Interviewer: The target is a DUF1330 domain-containing protein from Gammaproteobacteria.

Target sequence: MKAYLVLDFEITNLPAFMEYVEKIPEYLRKHAGRYLVEGVTPEILEGDWEPKTIVILEFETQDNSNNFLSDPEVKQLFSIRHKNTNSNLIKVSGGSWRDELSSN

Starting nanobody, numbered sequentially: EVQLVESGGGLVQTGDSLRLSCAASGSDAMINPIAWFRQAPGKQRELVARVFLFGSTDYADFAKVRFTISRDTAKQTVYLQMSSLRPEDTAVYYCAVFIRGRDYWGQGTQVTVSS

Predicted complex (target, then binder):
Amino acid sequence: MKAYLVLDFEITNLPAFMEYVEKIPEYLRKHAGRYLVEGVTPEILEGDWEPKTIVILEFETQDNSNNFLSDPEVKQLFSIRHKNTNSNLIKVSGGSWRDELSSN
Amino acid sequence: EVQLVESGGGLVQTGDSLRLSCAASGSDAMINPIAWFRQAPGKQRELVARVFLFGSTDYADFAKVRFTISRDTAKQTVYLQMSSLRPEDTAVYYCAVFIRGRDYWGQGTQVTVSS
């Protein structure tokens, strides 16, 4: 079952944040992850949530995403993001009941 | 609020190189993916190359070998380095960004490649 990380951030110090931008993609690849959405300003369709920039990461397995989040180098890079953005990060599992039903 | 201004077009000869610049105003423009498109007379506008915030790039098949897209965030500029130009590359080149479900386009810069 694939795993997805959804990141919403607002940059508070762009020059300092660029170190994270430049270095994090290699660790995504190391842990079998990829960008589905690689930094876009969302269109707000409903509700009170006002995200600023959205990133969506896809990992082939739950273990891949757990290993990414546990990697000491990733934690160091996340620290740079935390200092230089206001950000929120969540993890969700992939898959749909409809997809499982239709594959039968 | 978002404005894109292309520059660097002109008349060149087959085999020449040319660098196009896209000056983007507004911080949202530089965070979002920025693309180069081109349109020859009587043809549909086509993607040339696109660059994403974290460094991913997309190229059309005709551009993969001969063209390079790059971004300089500090200068708020995206470049298209074109090499080994051919008459078939003659077109108006546009930069574009897609923000909140809307396209923003520059006015275009003409590139003409003579035999």

Designer: Every structure and binding outcome here is a computer prediction, not a measurement.

Interviewer: What does methionine in place of the binder's Leu53, in CDR2, do?

Designer: It is expected to make little difference, so the starting design stays. Leucine grazes target Phe9, Val21 and Glu38, while the more flexible methionine nestles against Phe9, Phe17 and Gly39. That closer fit brings no clear gain.

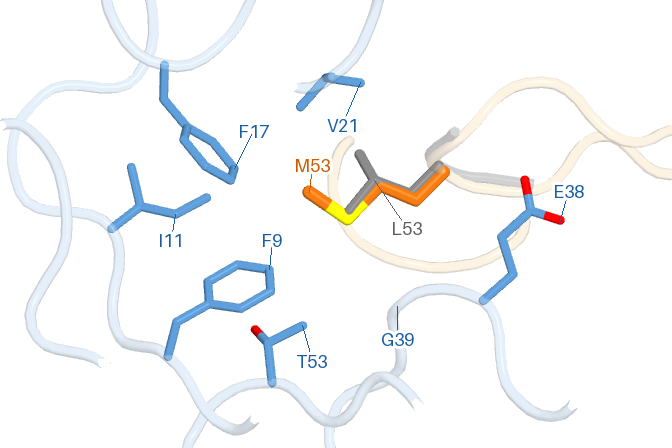
Methionine in place of Leu53 near target Phe9, Phe17 and Gly39, with the old side chain gray, the new one orange and the target blue. Only one of the repeated predictions is pictured each time, with dashes for its possible hydrogen bonds; some don't hold up in repeat predictions, and the text doesn't count them.

Interviewer: How about serine in place of Asn32 in CDR1, with proline for Gly55 and histidine for Ser56 in CDR2?

Designer: These are expected to hurt badly, and no reliable binding arrangement emerges. Originally, Asn32 hydrogen-bonds to target Thr41, and Gly55 and Ser56 to target Glu38. Proline lacks a backbone amide hydrogen, which may matter, but the blame cannot be divided.

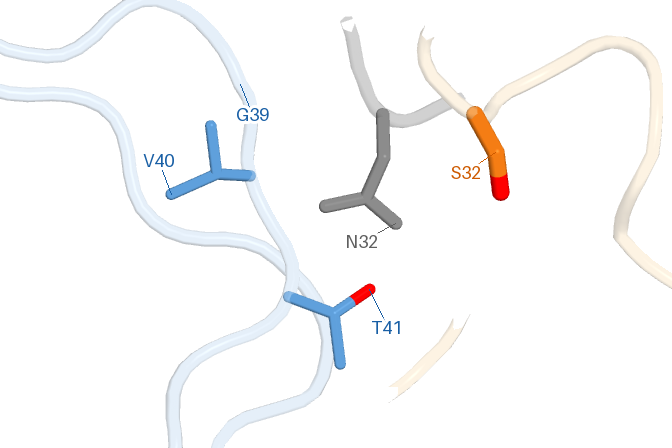
Serine in place of Asn32, beside target Gly39, Val40 and Thr41.

Interviewer: And tyrosines in place of Asn32 and Phe52, with glutamate for Gly101 in CDR3?

Designer: The combination is expected to hurt. Tyr32 gives up the hydrogen bonds to target Thr41, and the binder's Ile99 loses its packing there. Tyr52 rests on target Glu38 as phenylalanine does, while Glu101 loses glycine's faint contact with target Glu43.

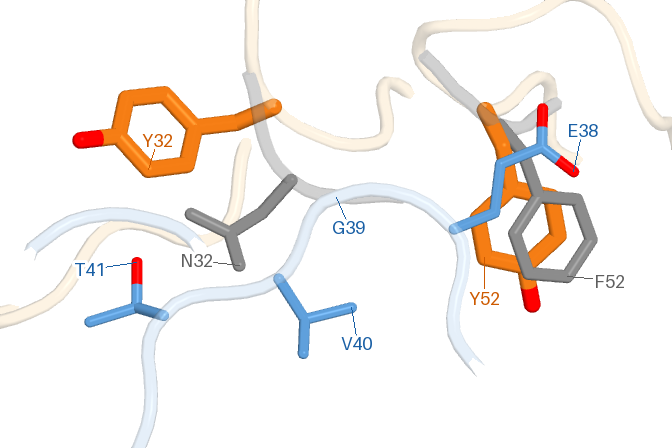
Tyrosines in place of Asn32 and Phe52, near target Glu38 and Thr41.

Interviewer: What about lysine in place of Arg100, in CDR3?

Designer: Predicted binding is about the same, so arginine stays. Both long, positively charged side chains lie against target Thr41.

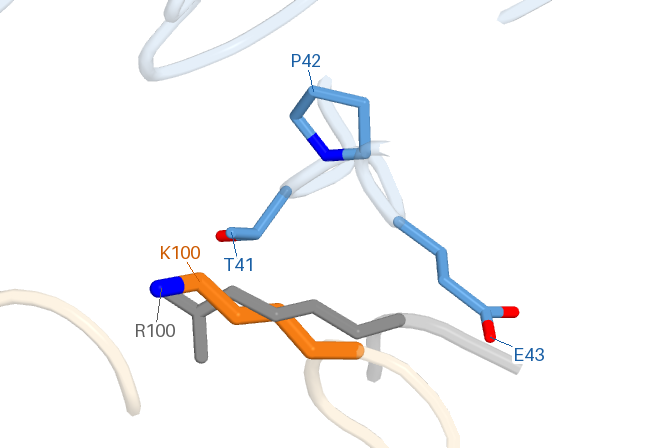
Lysine in place of Arg100, near target Thr41, Pro42 and Glu43.

Interviewer: Suppose tyrosine in place of Asn32 is the only change.

Designer: By itself, it is expected to hurt. Asparagine's hydrogen bonds to target Thr41 give way to a glancing contact, and the binder's Ile99 again loses its hold there. The ring probably fits this spot poorly.

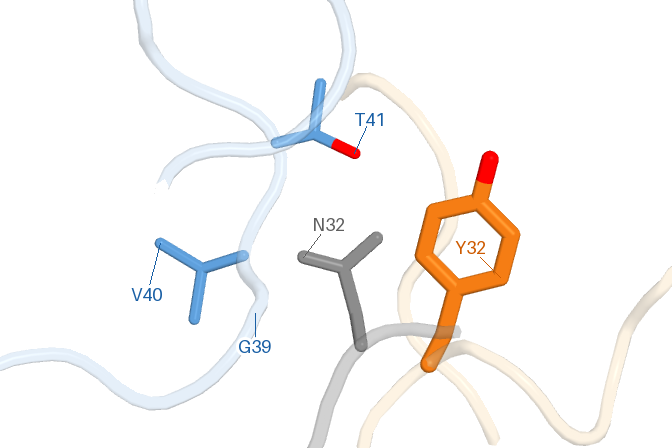
Tyrosine in place of Asn32, beside target Val40 and Thr41.

Interviewer: And serine alone in place of Asn32?

Designer: That too is expected to hurt. Serine only brushes target Gly39 and Thr41, forming neither of asparagine's hydrogen bonds. This position seems to need firm contact with Thr41, and serine may be too short.

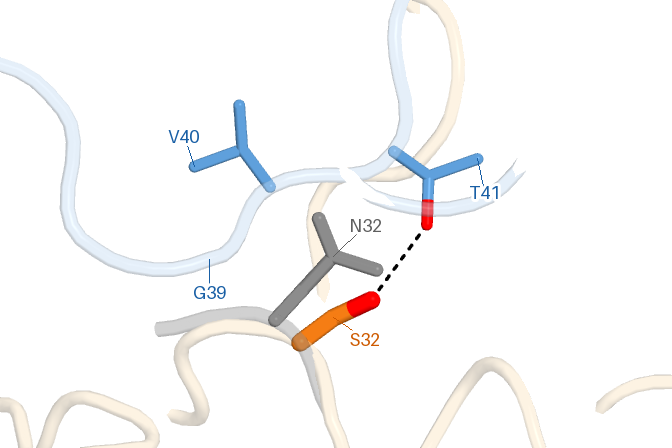
Serine in place of Asn32, near target Gly39 and Thr41.

Interviewer: What comes of asparagine in place of Asp28, in CDR1?

Designer: No real shift is expected, and aspartate stays. Either residue just skims target Thr41, so the charge apparently matters little.

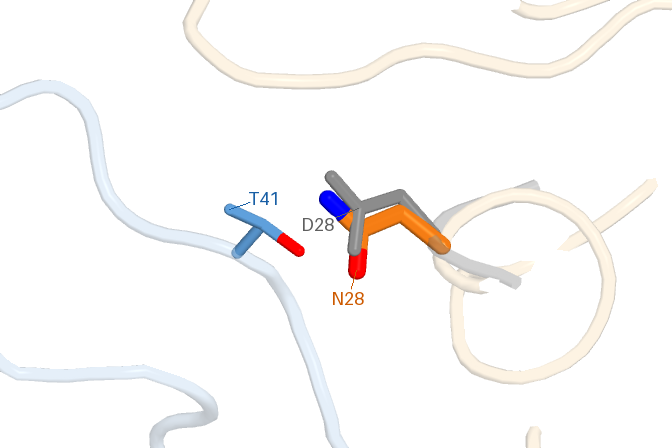
Asparagine in place of Asp28, near target Thr41.

Interviewer: Take tyrosines in place of Leu53 and Gly55, with threonine for Arg100.

Designer: Together they are expected to hurt severely. The binder finds no dependable position, so new contacts cannot be read. Two bulky rings might crowd the loop that holds target Glu38, though arginine's contact with target Thr41 is also at stake.

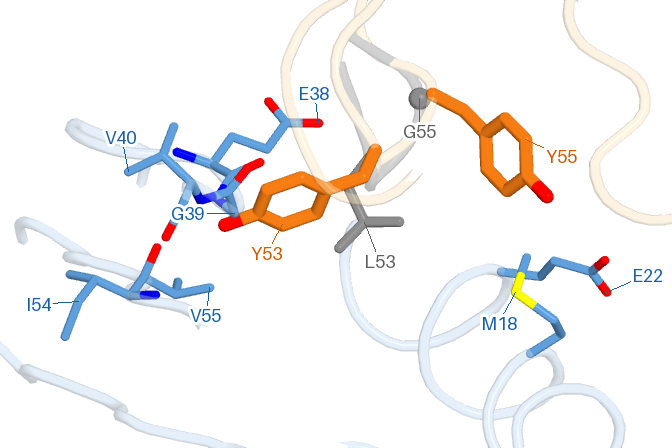
Tyrosines in place of Leu53 and Gly55, laid onto the earlier design's pose near target Glu38, Gly39 and Val40.

Interviewer: What about tyrosine in place of Asn32, methionine for Phe52 and lysine for Arg100?

Designer: This design is expected to hurt binding. Met52 still meets target Glu38, but positions 32, 99 and 100 all loosen from target Thr41, and the binder's Pro33 leaves target Val40. A new hydrogen bond from framework Thr73 to target Glu22 evidently cannot compensate.

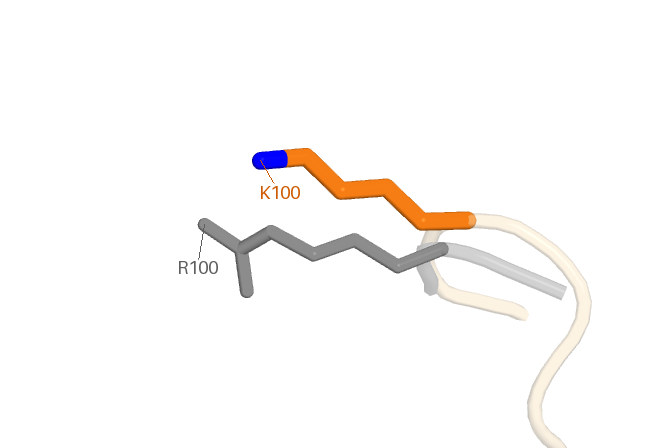
Lysine in place of Arg100, with the old binder laid onto the new pose and no target residue close enough to draw.

Interviewer: And valine in place of Phe52, proline for Leu53 and phenylalanine for Gly101?

Designer: They are expected to hurt a great deal, leaving no trustworthy model of the complex. Valine removes the ring lying on target Glu38, and proline could distort CDR2, but neither change is isolated.

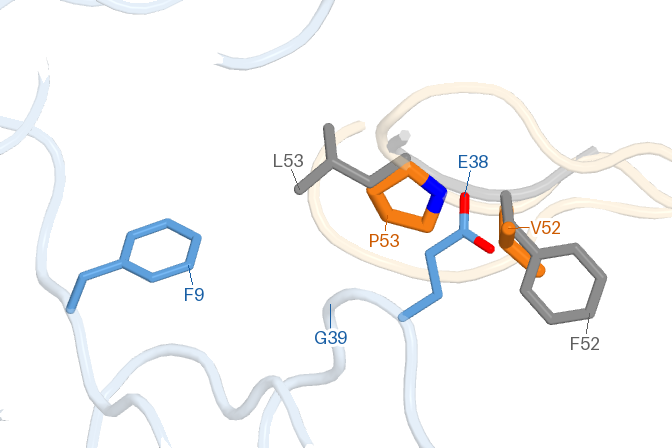
Valine in place of Phe52 and proline in place of Leu53, laid onto the earlier design's pose near target Phe9, Glu38 and Gly39.

Interviewer: How does glutamate in place of Phe98, in CDR3, fare?

Designer: It is expected to help, making this the best design so far. Neither residue touches the target consistently, so the contacts do not explain the gain.

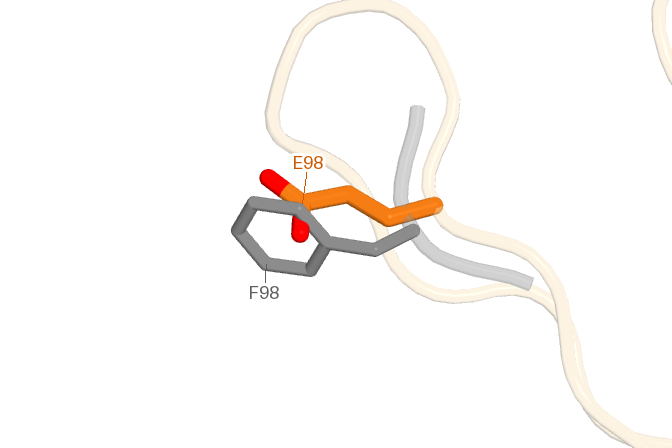
Glutamate in place of Phe98, with no target residue close enough to draw.

Interviewer: With Glu98 kept, what about leucine in place of Asn32, methionine for Leu53 and lysine for Arg102 in CDR3?

Designer: The set is expected to help, and all three carry forward. Leu32 packs against target Thr41, so asparagine's hydrogen bonds are not indispensable. Where Leu53 meets target Val21, Met53 reaches Phe9, Gly39 and Thr53 and forms a backbone-to-backbone hydrogen bond with Glu38.

The binder's Ile31 gains the hydrophobic target residues Leu14 and Met18, and its Pro33 shifts from target Val40 to Gly39. Position 102 makes no lasting contact either way. No single change earns the credit, especially as Met53 alone is neutral in the starting design.

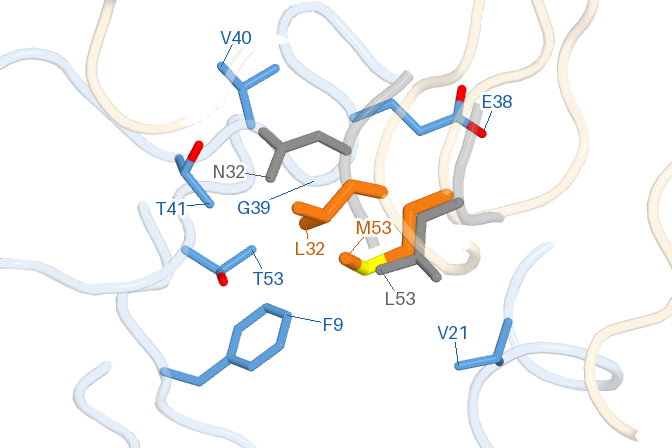
Leucine in place of Asn32 and methionine in place of Leu53, near target Phe9, Glu38, Gly39, Thr41 and Thr53.

Interviewer: From there, what about glycine in place of Asp28, leucine for Met53 and phenylalanine for Glu98?

Designer: Those are expected to hurt considerably. Leu53 falls back to target Val21, losing the bond to Glu38. Glu98's backbone bonds to target Thr41 in the best design so far, and Phe98 loses that. Gly28 drops a faint contact with target Leu14, while the binder's Ile31 trades Leu14 and Met18 for Ile11 and Thr53.

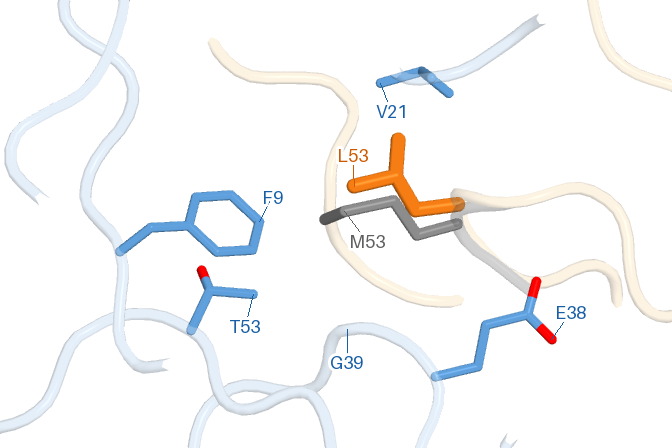
Leucine in place of Met53, near target Phe9, Val21 and Glu38.

Interviewer: What does histidine in place of Gly101 do?

Designer: It is expected to hurt. Histidine packs against target Glu43, which glycine scarcely reaches, but the binder's Arg100 loses its backbone-to-backbone bond with target Thr41. Glycine's flexibility may let the loop make that bond.

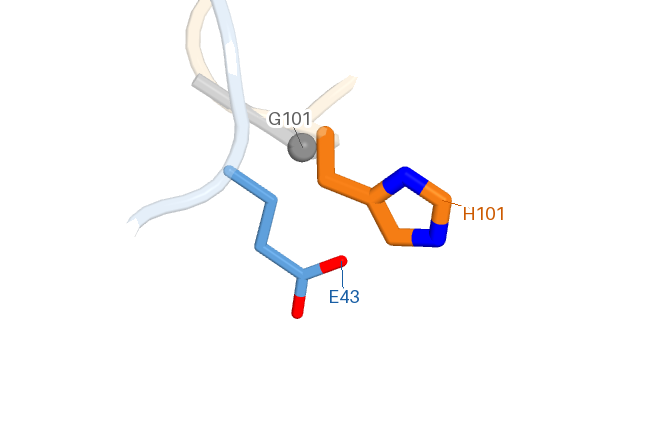
Histidine in place of Gly101, beside target Glu43.

Interviewer: And phenylalanine in place of Met53?

Designer: This is expected to hurt sharply. The ring finds hydrophobic partners in target Ile11, Phe17, Met18 and Val21, but gives up methionine's packing and its bond to Glu38. The binder's Ile31 also loses target Met18, and its Arg100 loses target Pro51. The rigid ring seems to shift the wider interface.

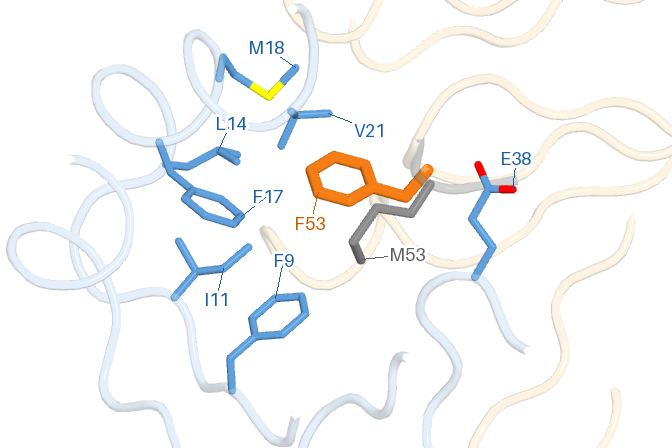
Phenylalanine in place of Met53, among target Ile11, Phe17, Met18 and Val21.

Interviewer: Consider methionine in place of Asp28, tyrosine for Phe54 in CDR2 and lysine for Gly101.

Designer: The trio is expected to hurt greatly, with no convincing placement on the target. Phe54 normally sits among target Tyr20, Val21, Ile24, Tyr35, Glu38 and Val55. An added hydroxyl may not suit that largely hydrophobic pocket, though the other changes could contribute.

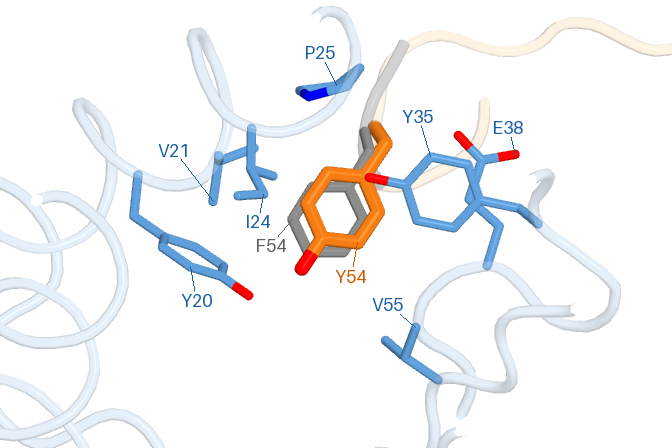
Tyrosine in place of Phe54, among target Tyr20, Val21, Ile24, Tyr35 and Val55.

Interviewer: What about tyrosine in place of Arg100?

Designer: That change is expected to hurt a lot. In the best design so far, Arg100 bonds to target Thr41 through its backbone, hydrogen-bonds to the backbones of Pro42 and Pro51, and lies against Ile44, despite the like charge of nearby Lys52. Tyrosine only packs on Thr41, probably because it cannot match arginine's flexible reach and multiple hydrogen-bond donors.

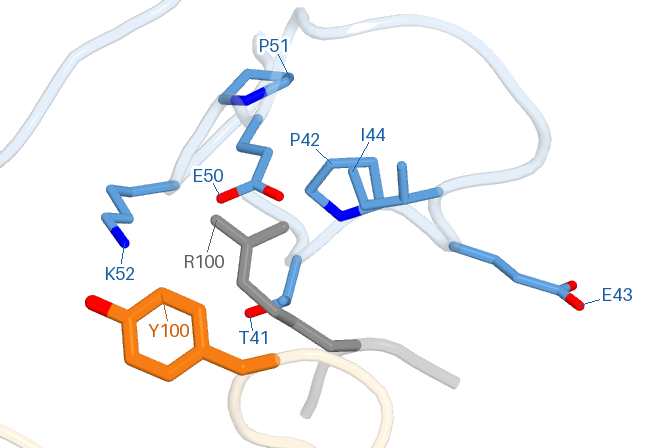
Tyrosine in place of Arg100, near target Thr41, Pro42, Ile44 and Pro51.

Interviewer: And aspartate in place of Ile31 in CDR1, serine for Met53 and tryptophan for Arg100?

Designer: They are expected to hurt heavily, and no credible complex is predicted. Aspartate puts a charge where isoleucine meets target Leu14 and Met18, serine removes most of methionine's bulk, and tryptophan lacks arginine's bonding tip. Any of these could be responsible.

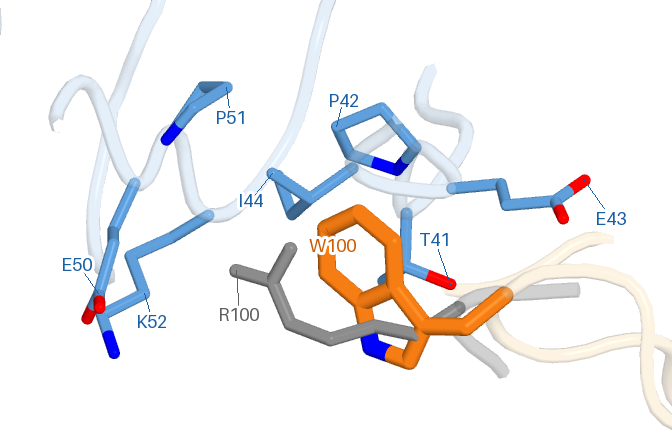
Tryptophan in place of Arg100, laid onto the earlier design's pose near target Thr41, Pro42, Ile44 and Pro51.

Interviewer: Which design is best overall?

Designer: The one carrying Leu32, Met53, Glu98 and Lys102. It is predicted to bind far better than the start, with a confidently modelled interface.

Its sequence: EVQLVESGGGLVQTGDSLRLSCAASGSDAMILPIAWFRQAPGKQRELVARVFMFGSTDYADFAKVRFTISRDTAKQTVYLQMSSLRPEDTAVYYCAVEIRGKDYWGQGTQVTVSS

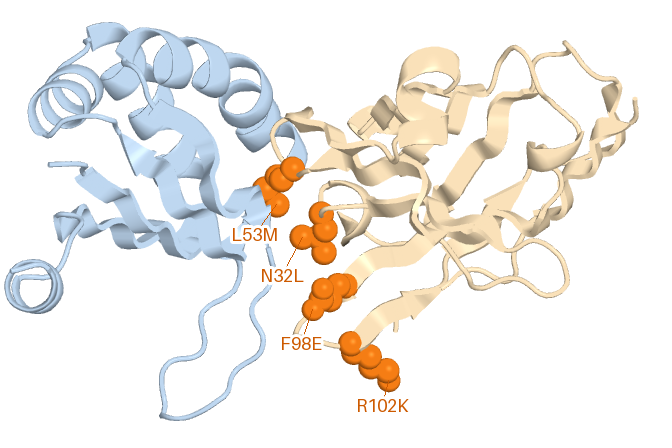
The final complex, with the target pale blue, the binder pale orange and side chains that differ from the start as orange spheres.

Interviewer: What does this target want from a binder?

Designer: The predictions favor a CDR2 that grips target Glu38 through backbone hydrogen bonds from positions 53 to 56 and the hydroxyl of Ser56, with Phe52 packed alongside. Phe54 fills the hydrophobic pocket, and a flexible methionine at 53 reaches target Phe9. The binder's Ile31 and Thr73 cover target Leu14 and Met18.

Around target Thr41, they favor close contact from position 32, here leucine, along with glutamate at 98, arginine at 100 and glycine at 101. They disfavor tyrosine or serine at 32, phenylalanine at 53, tyrosine at 100 and histidine at 101. Prolines and added bulk in CDR2 also look risky, though that evidence comes mostly from combined changes.